The target is a DNA-binding Lrp family transcriptional regulator from Kutzneria.

Target sequence: MADSVRLDPVDLAILRELQNDARISNKELAAVVGIAPSTCLDRVARLRSAGVIVGTVLRVDATALGRPLQALLFIRVQPHRGVLEPFVKHALAQPETRAVFHLTGPDDFMVHVAATSAADLQRLVLDEFTARPEVALVHTTLIFQQWDGGPLLPPTTSG

Starting binder sequence: SRELREAVEKTVVQLGQTFNRLHNAFIEAVRRGDTSEKELKRMERDADEKLEQYLELHAYYDEHLKPNQ

In silico complex, binder last:
Amino acid sequence: MADSVRLDPVDLAILRELQNDARISNKELAAVVGIAPSTCLDRVARLRSAGVIVGTVLRVDATALGRPLQALLFIRVQPHRGVLEPFVKHALAQPETRAVFHLTGPDDFMVHVAATSAADLQRLVLDEFTARPEVALVHTTLIFQQWDGGPLLPPTTSG
Amino acid sequence: SRELREAVEKTVVQLGQTFNRLHNAFIEAVRRGDTSEKELKRMERDADEKLEQYLELHAYYDEHLKPNQ
């Protein structure tokens, strides 16, 4: 699949702009990139159909939504068959969960959570993770600050 | 001031580190099952109090000290 997608400088400019403002109109995007609106529309459609653009989502402020307490849960599960899918499904079912990562390090999973309070975080960790028979260990680490990276683009071919 | 911001940052980090230790010790005590109910409640309370201190100072930092968004 990677070999079927070739990205030229116009495609890169489109991707950069859309990652900064996904709500930009096609007319405005075309103007910023310096191409005709019909060309821009076709390029964006091709990027979507090729799977380069997978979707758009709103980012929200967790504190503004009453979830000021963000943490990473590092979880080790006991190794036996049939454990991973039910664990991931359970983790994603929790309203506090922002993301789940299956790791190749000493811990098996990292779950990014946003909780409402100390009591909520303790309940979540104890009742929804530590209490599960497949969970051997849970380590909680608070997130003080986070920063988003800029637009993700392919590496340059010369430099 | 930069000096105040950096001092508060260090304190928020230290409160978070203390919470991490207290909370993870409490979770381990629950998992091991060999800690009295009275001691578990104390451990839970100590972790909760530290977390409240962390949240309060973090909110102050975000409101008054955090640099440009």

Every structure and effect described here is computed by modelling, not measured.

## Mutant 1: E9F/N20Q/V30I

In the binder's first helix, E9 touches target F144 and V30 touches target L126, while N20 rests on target T141 and hydrogen-bonds to the L142 backbone. Predicted binding is far weaker, so the starting design remains the parent sequence. The new residues keep these contacts, but binder V13 loses F144, and binder H23 and F26 lose contacts with target Q122. The larger side chains may shift the helix.

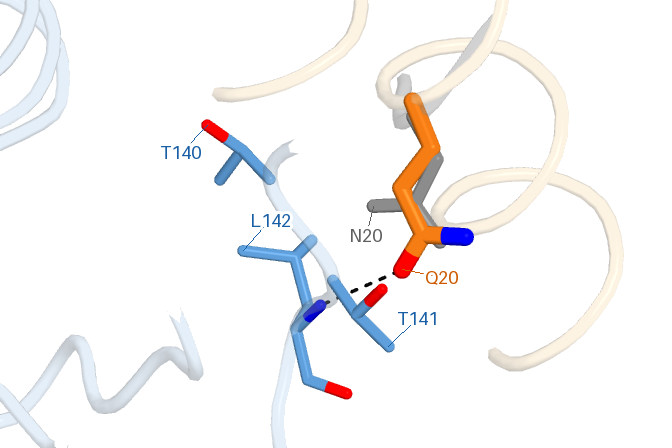
Binder N20Q beside target T140, T141 and L142, with the old side chain gray, the new one orange and the target blue. In every panel, a dashed line is a polar contact in that particular model; some don't hold up in repeat predictions, and the text doesn't count them.

## Mutant 2: N24D

Binder N24, in the first helix, lies against H139 on a target strand and hydrogen-bonds to the T140 backbone. Predicted affinity is essentially unchanged, and the mutation is not kept. Aspartate makes both contacts, suggesting that a similar shape suffices despite the charge.

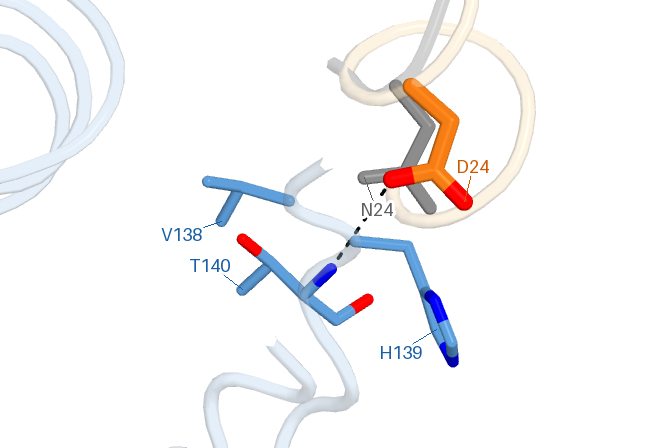
Binder N24D with target V138, H139 and T140.

## Mutant 3: H23F

In the first helix, binder H23 hydrogen-bonds to target Q122 and T140 and contacts V125 and T140. The modelled interaction gets stronger, and this mutant becomes the parent sequence. F23 fits against target L121, Q122, V125 and T140, while binder E44 replaces D48 in bonding to Q122. Burying a nonpolar ring between the target's helix and strand probably outweighs the histidine's lost bonds.

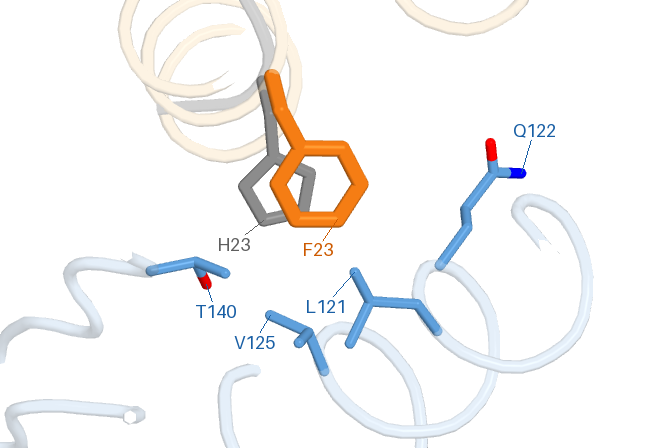
Binder H23F with target L121, Q122, V125 and T140.

## Mutant 4: V12I

Binder V12, early in the first helix, touches F144 on a target loop. Predicted binding holds level, so the parent sequence stands. Isoleucine meets the same ring, and its extra carbon finds no new partner.

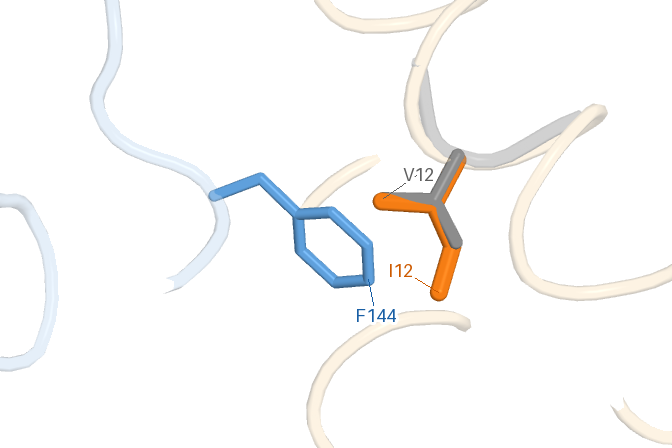
Binder V12I with target F144.

## Mutant 5: H58K

From the second helix, binder H58 leans on target F144 and hydrogen-bonds to its backbone. Predicted affinity stays about the same, and H58 is retained. Lysine keeps the packing without the bond, which therefore seems dispensable.

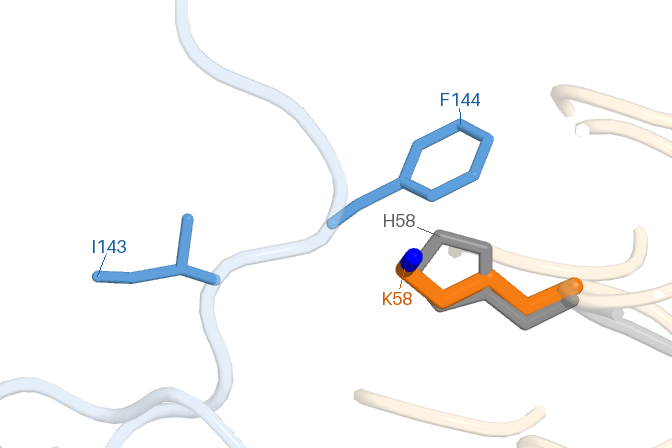
Binder H58K with target I143 and F144.

## Mutant 6: V30L/Y54S/L55H

Binder V30 contacts target L126. In the second helix, Y54 covers target L142 and bonds to the I143 backbone, while L55 grazes target P68 and L69. The modelled interaction gets much weaker, and the mutant is discarded. L30 still reaches L126, but S54 has no stable partner and H55 only brushes P68. Losing the ring over L142 is a plausible cause, though it is not tested alone.

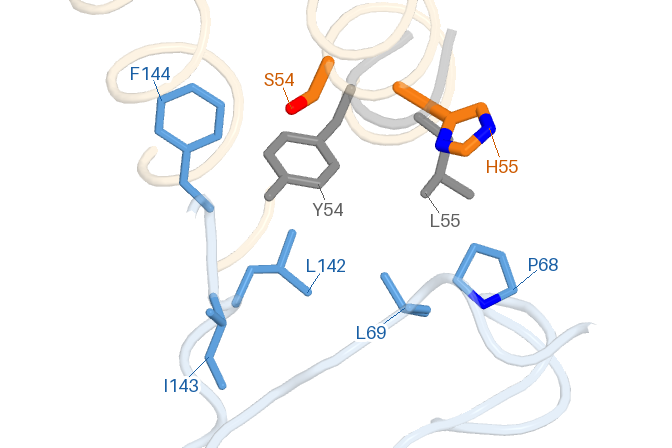
Binder Y54S/L55H with target P68, L69, L142, I143 and F144.

## Mutant 7: N20I/F23N/E28L

Along the binder's first helix, N20 bonds to the target L142 backbone, F23 sits among target L121, Q122, V125 and T140, and E28 skims target L137. Predicted affinity is far lower, leaving the parent sequence in place. No reliable bound arrangement emerges. Isoleucine cannot make a side-chain hydrogen bond and asparagine lacks the nonpolar ring, so either could contribute.

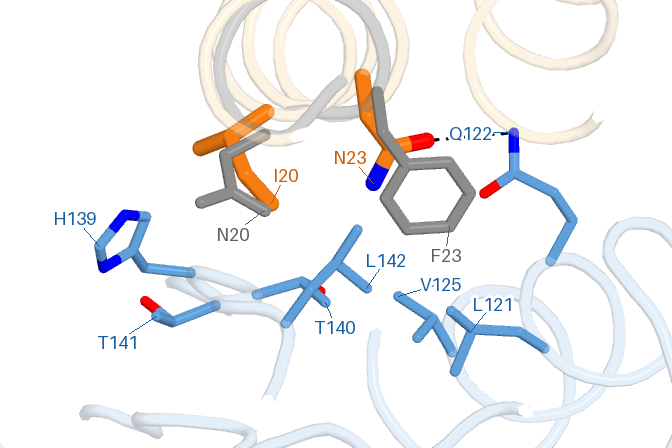
Binder N20I/F23N with target L121, Q122, V125 and H139 through L142.

## Mutant 8: F26Y/I27K/E44A

These binder positions face a target helix: F26 touches Q122, I27 touches V125 and L126, and E44, from the second helix, hydrogen-bonds to Q122. Predicted binding is much weaker, and the mutations are dropped. The model cannot place this binder with confidence. A charged lysine facing two hydrophobic residues may be costly, as may the removal of E44's bond.

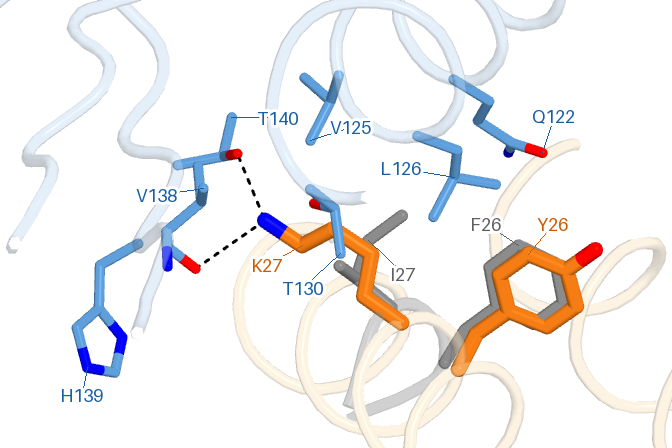
Binder F26Y/I27K with target Q122, V125, L126, T130 and V138 through T140.

## Mutant 9: R31Q

Late in the first helix, binder R31 rests against target T130. The modelled interaction is about as strong as before, and the parent sequence is kept. Glutamine instead hydrogen-bonds to the backbone of target V135 and A136, apparently an even trade.

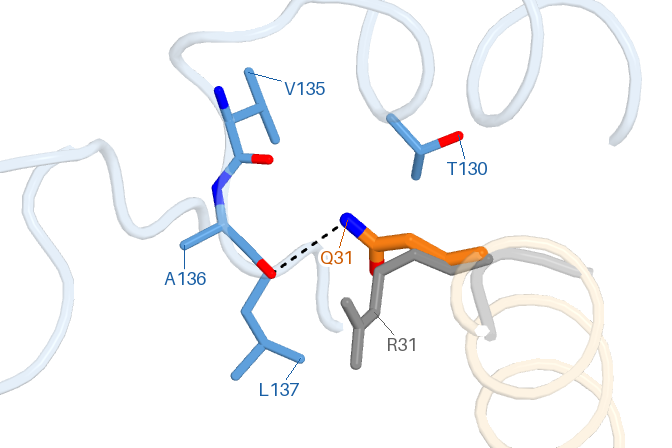
Binder R31Q with target T130, V135, A136 and L137.

## Mutant 10: G16P/F19E/E44M

In the binder's first helix, G16 lies just within reach of target L142, and F19 contacts target L121 and L142. Binder E44 bonds to target Q122. Predicted affinity is far lower, so the mutant is set aside. Its position on the target is uncertain. Proline tends to disrupt helices and glutamate is poorly suited to burial between leucines, but their effects cannot be separated.

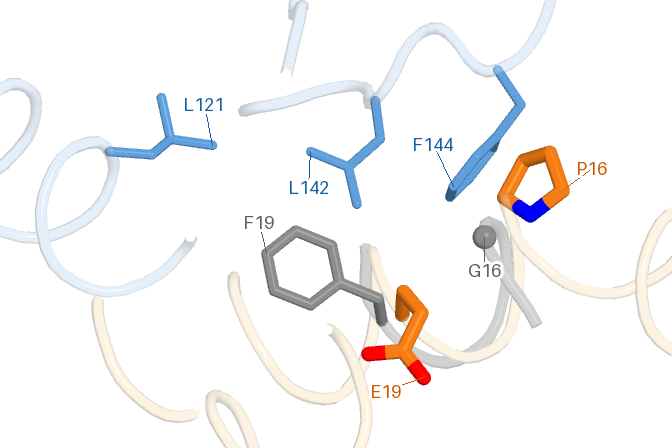
Binder G16P/F19E with target L121, L142 and F144.

## Mutant 11: V12I/L51A/Y54F

Binder V12 touches target F144, L51 in the second helix touches target L69 and A118, and Y54 covers target L142 while bonding to the I143 backbone. Predicted binding is stronger, and all three mutations enter the parent sequence. I12 stays on F144 and A51 only grazes A118, while F54 contacts L69 and L142 and binder L55 settles onto target P68 and L69. Since V12I alone was neutral, the gain probably involves the other two. Trimming position 51 and removing the tyrosine hydroxyl may let the helix seat more closely.

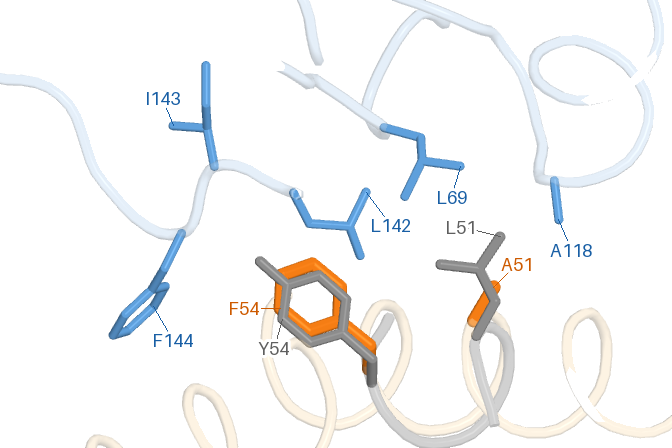
Binder L51A/Y54F with target L69, A118, L142, I143 and F144.

## Mutant 12: I12L/F19M/F26L

In the first helix, binder I12 meets target F144, F19 meets L121 and L142, and F26 meets Q122. The modelled interaction gets far weaker, and the parent sequence is unchanged. Both leucines keep their partners, but M19 trades L121 for L69, and binder E44 leaves Q122. A flexible methionine may fill the space between the target's leucines less well than a ring.

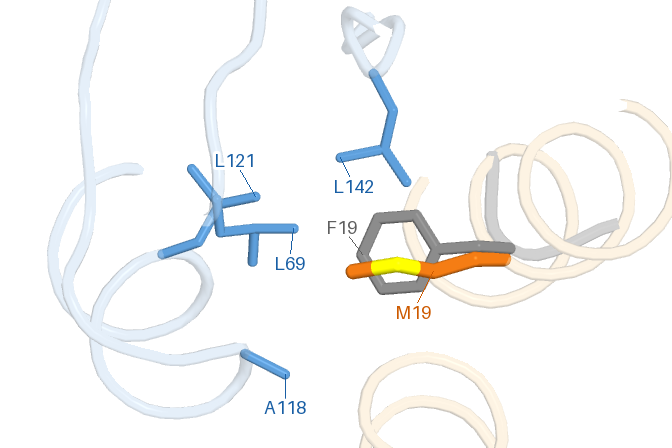
Binder F19M with target L69, A118, L121 and L142.

## Mutant 13: I12V/F19V/N24Y

Binder I12 contacts target F144, F19 bridges target L121 and L142, and N24 now hydrogen-bonds to both target H139 and the T140 backbone. Predicted affinity falls sharply, and none of the mutations is kept. V12 still touches F144, but V19 reaches only L142, and Y24 lies on target L137 and H139 without either bond. Valine served at position 12 earlier, so lost bulk at 19 and lost bonds at 24 are likelier causes.

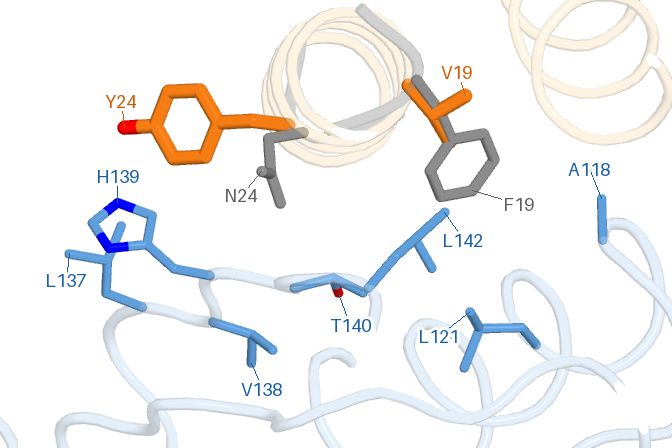
Binder F19V/N24Y with target A118, L121, L137 through T140 and L142.

## Mutant 14: E9F/E44Y/F54M

Binder E9 touches target F144, E44 bonds to target Q122, and F54 covers target L69 and L142. Predicted binding is far weaker, so the parent sequence stays. F9 remains on F144, Y44 contacts target A119 and Q122 without bonding, and M54 holds only L142. Binder H58 and Y61 also lose contacts with F144, suggesting a looser second helix, although no single mutation can be blamed.

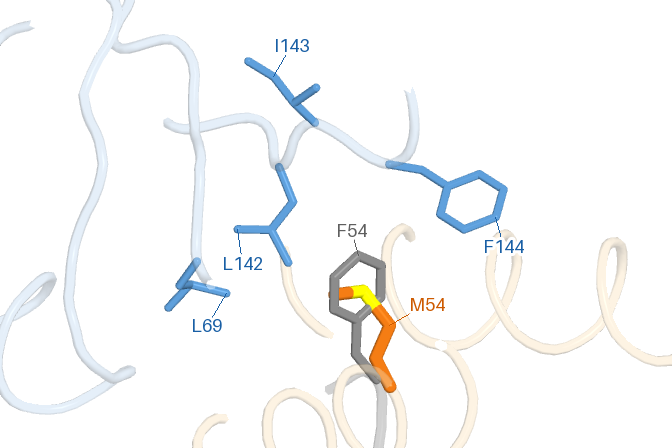
Binder F54M with target L69, L142, I143 and F144.

## Mutant 15: F26T/R31K/H58K

Binder F26 contacts target Q122, R31 contacts target T130, and H58 packs against target F144 and bonds to its backbone. The modelled interaction gets stronger, making this the new parent sequence. T26 hardly reaches Q122, K31 keeps T130 and adds a bond to the target A136 backbone, and K58 stays on F144. Elsewhere, binder F19 gains target A118, Y61 gains Q145, and F54 trades L69 for F144. H58K alone was neutral, so the new bond or the smaller residue at 26 may account for the gain.

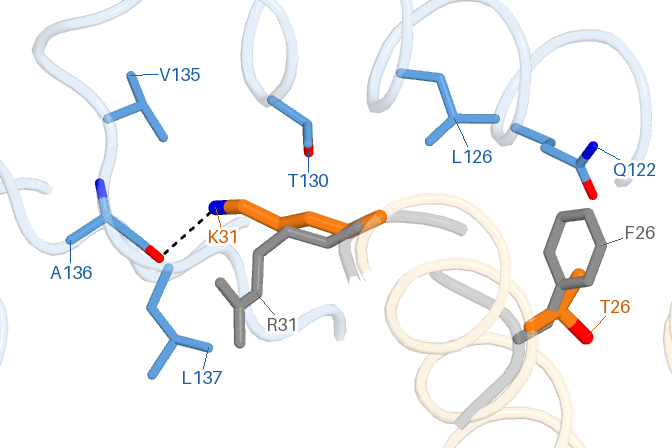
Binder F26T/R31K with target Q122, L126, T130, V135, A136 and L137.

## Mutant 16: A47E/K58L/Y61F

Along the second helix, binder A47 grazes target A118, K58 touches target F144, and Y61 touches F144 and Q145. Predicted affinity is lower, and the mutant is not carried forward. E47 makes only glancing contact, L58 and F61 keep their partners, and binder F54 loses F144. These small differences do not clearly explain the result.

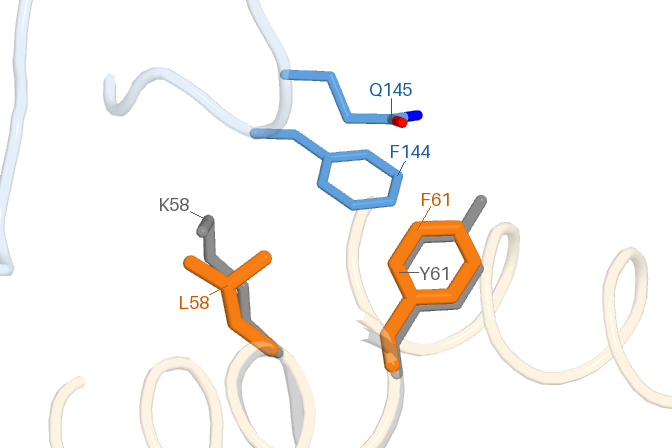
Binder K58L/Y61F with target F144 and Q145.

## Mutant 17: E9R/F23E/E44M

Binder E9 touches target F144, F23 sits among target L121, Q122, V125 and T140, and E44 bonds to Q122. Predicted binding is weaker, and the parent sequence is retained. R9 stays on F144, and M44 contacts target Q122 and L126. E23 bonds to Q122 but gives up the ring's other three partners, probably a poor exchange in so nonpolar a site.

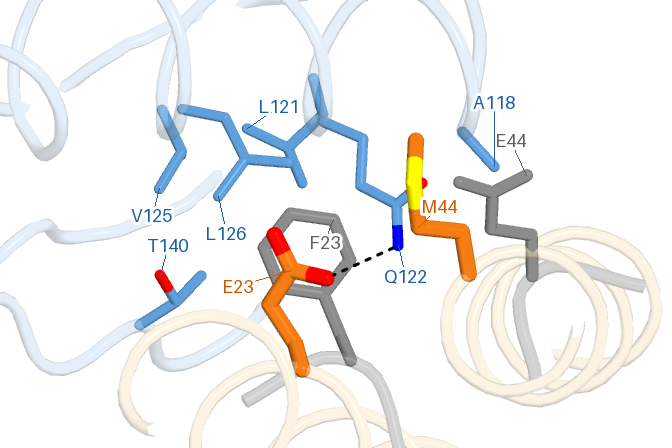
Binder F23E/E44M with target A118, L121, Q122, V125, L126 and T140.

## The final design

The best design is mutant 15, which carries V12I/H23F/F26T/R31K/L51A/Y54F/H58K. Its interface is modelled with confidence, and its predicted binding is far stronger than that of the starting design.

Final binder sequence: SRELREAVEKTIVQLGQTFNRLFNATIEAVKRGDTSEKELKRMERDADEKAEQFLELKAYYDEHLKPNQ

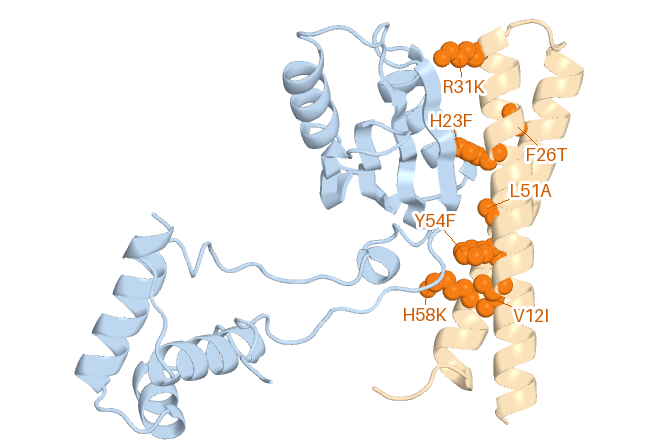
The final complex, with the target pale blue, the binder pale orange and side chains that differ from the start as orange spheres.

## What the target wants

The predictions favor phenylalanine at binder positions 19, 23 and 54, covering the largely hydrophobic surface formed by target L121, V125, L142 and their neighbours. Position 23 has the clearest support, from a single mutation. Aliphatic binder residues complete the packing, with I27 and V30 on target L126 and L55 on P68 and L69. Target F144 is surrounded by binder positions 9, 12, 13, 54, 58 and 61, with valine or isoleucine acceptable at 12 and histidine or lysine at 58.

Polar groups are favored where they can hydrogen-bond: binder N20 and asparagine or aspartate at 24 along the target strand's backbone, K31 at the A136 backbone, and E44 at Q122. Small residues fit at binder positions 26 and 51.

The predictions argue against shrinking or charging the three central rings, placing a charge at 27 or a bulky residue at 24, and putting proline in the first helix. These cautions rest on combined mutations, so each is an inference.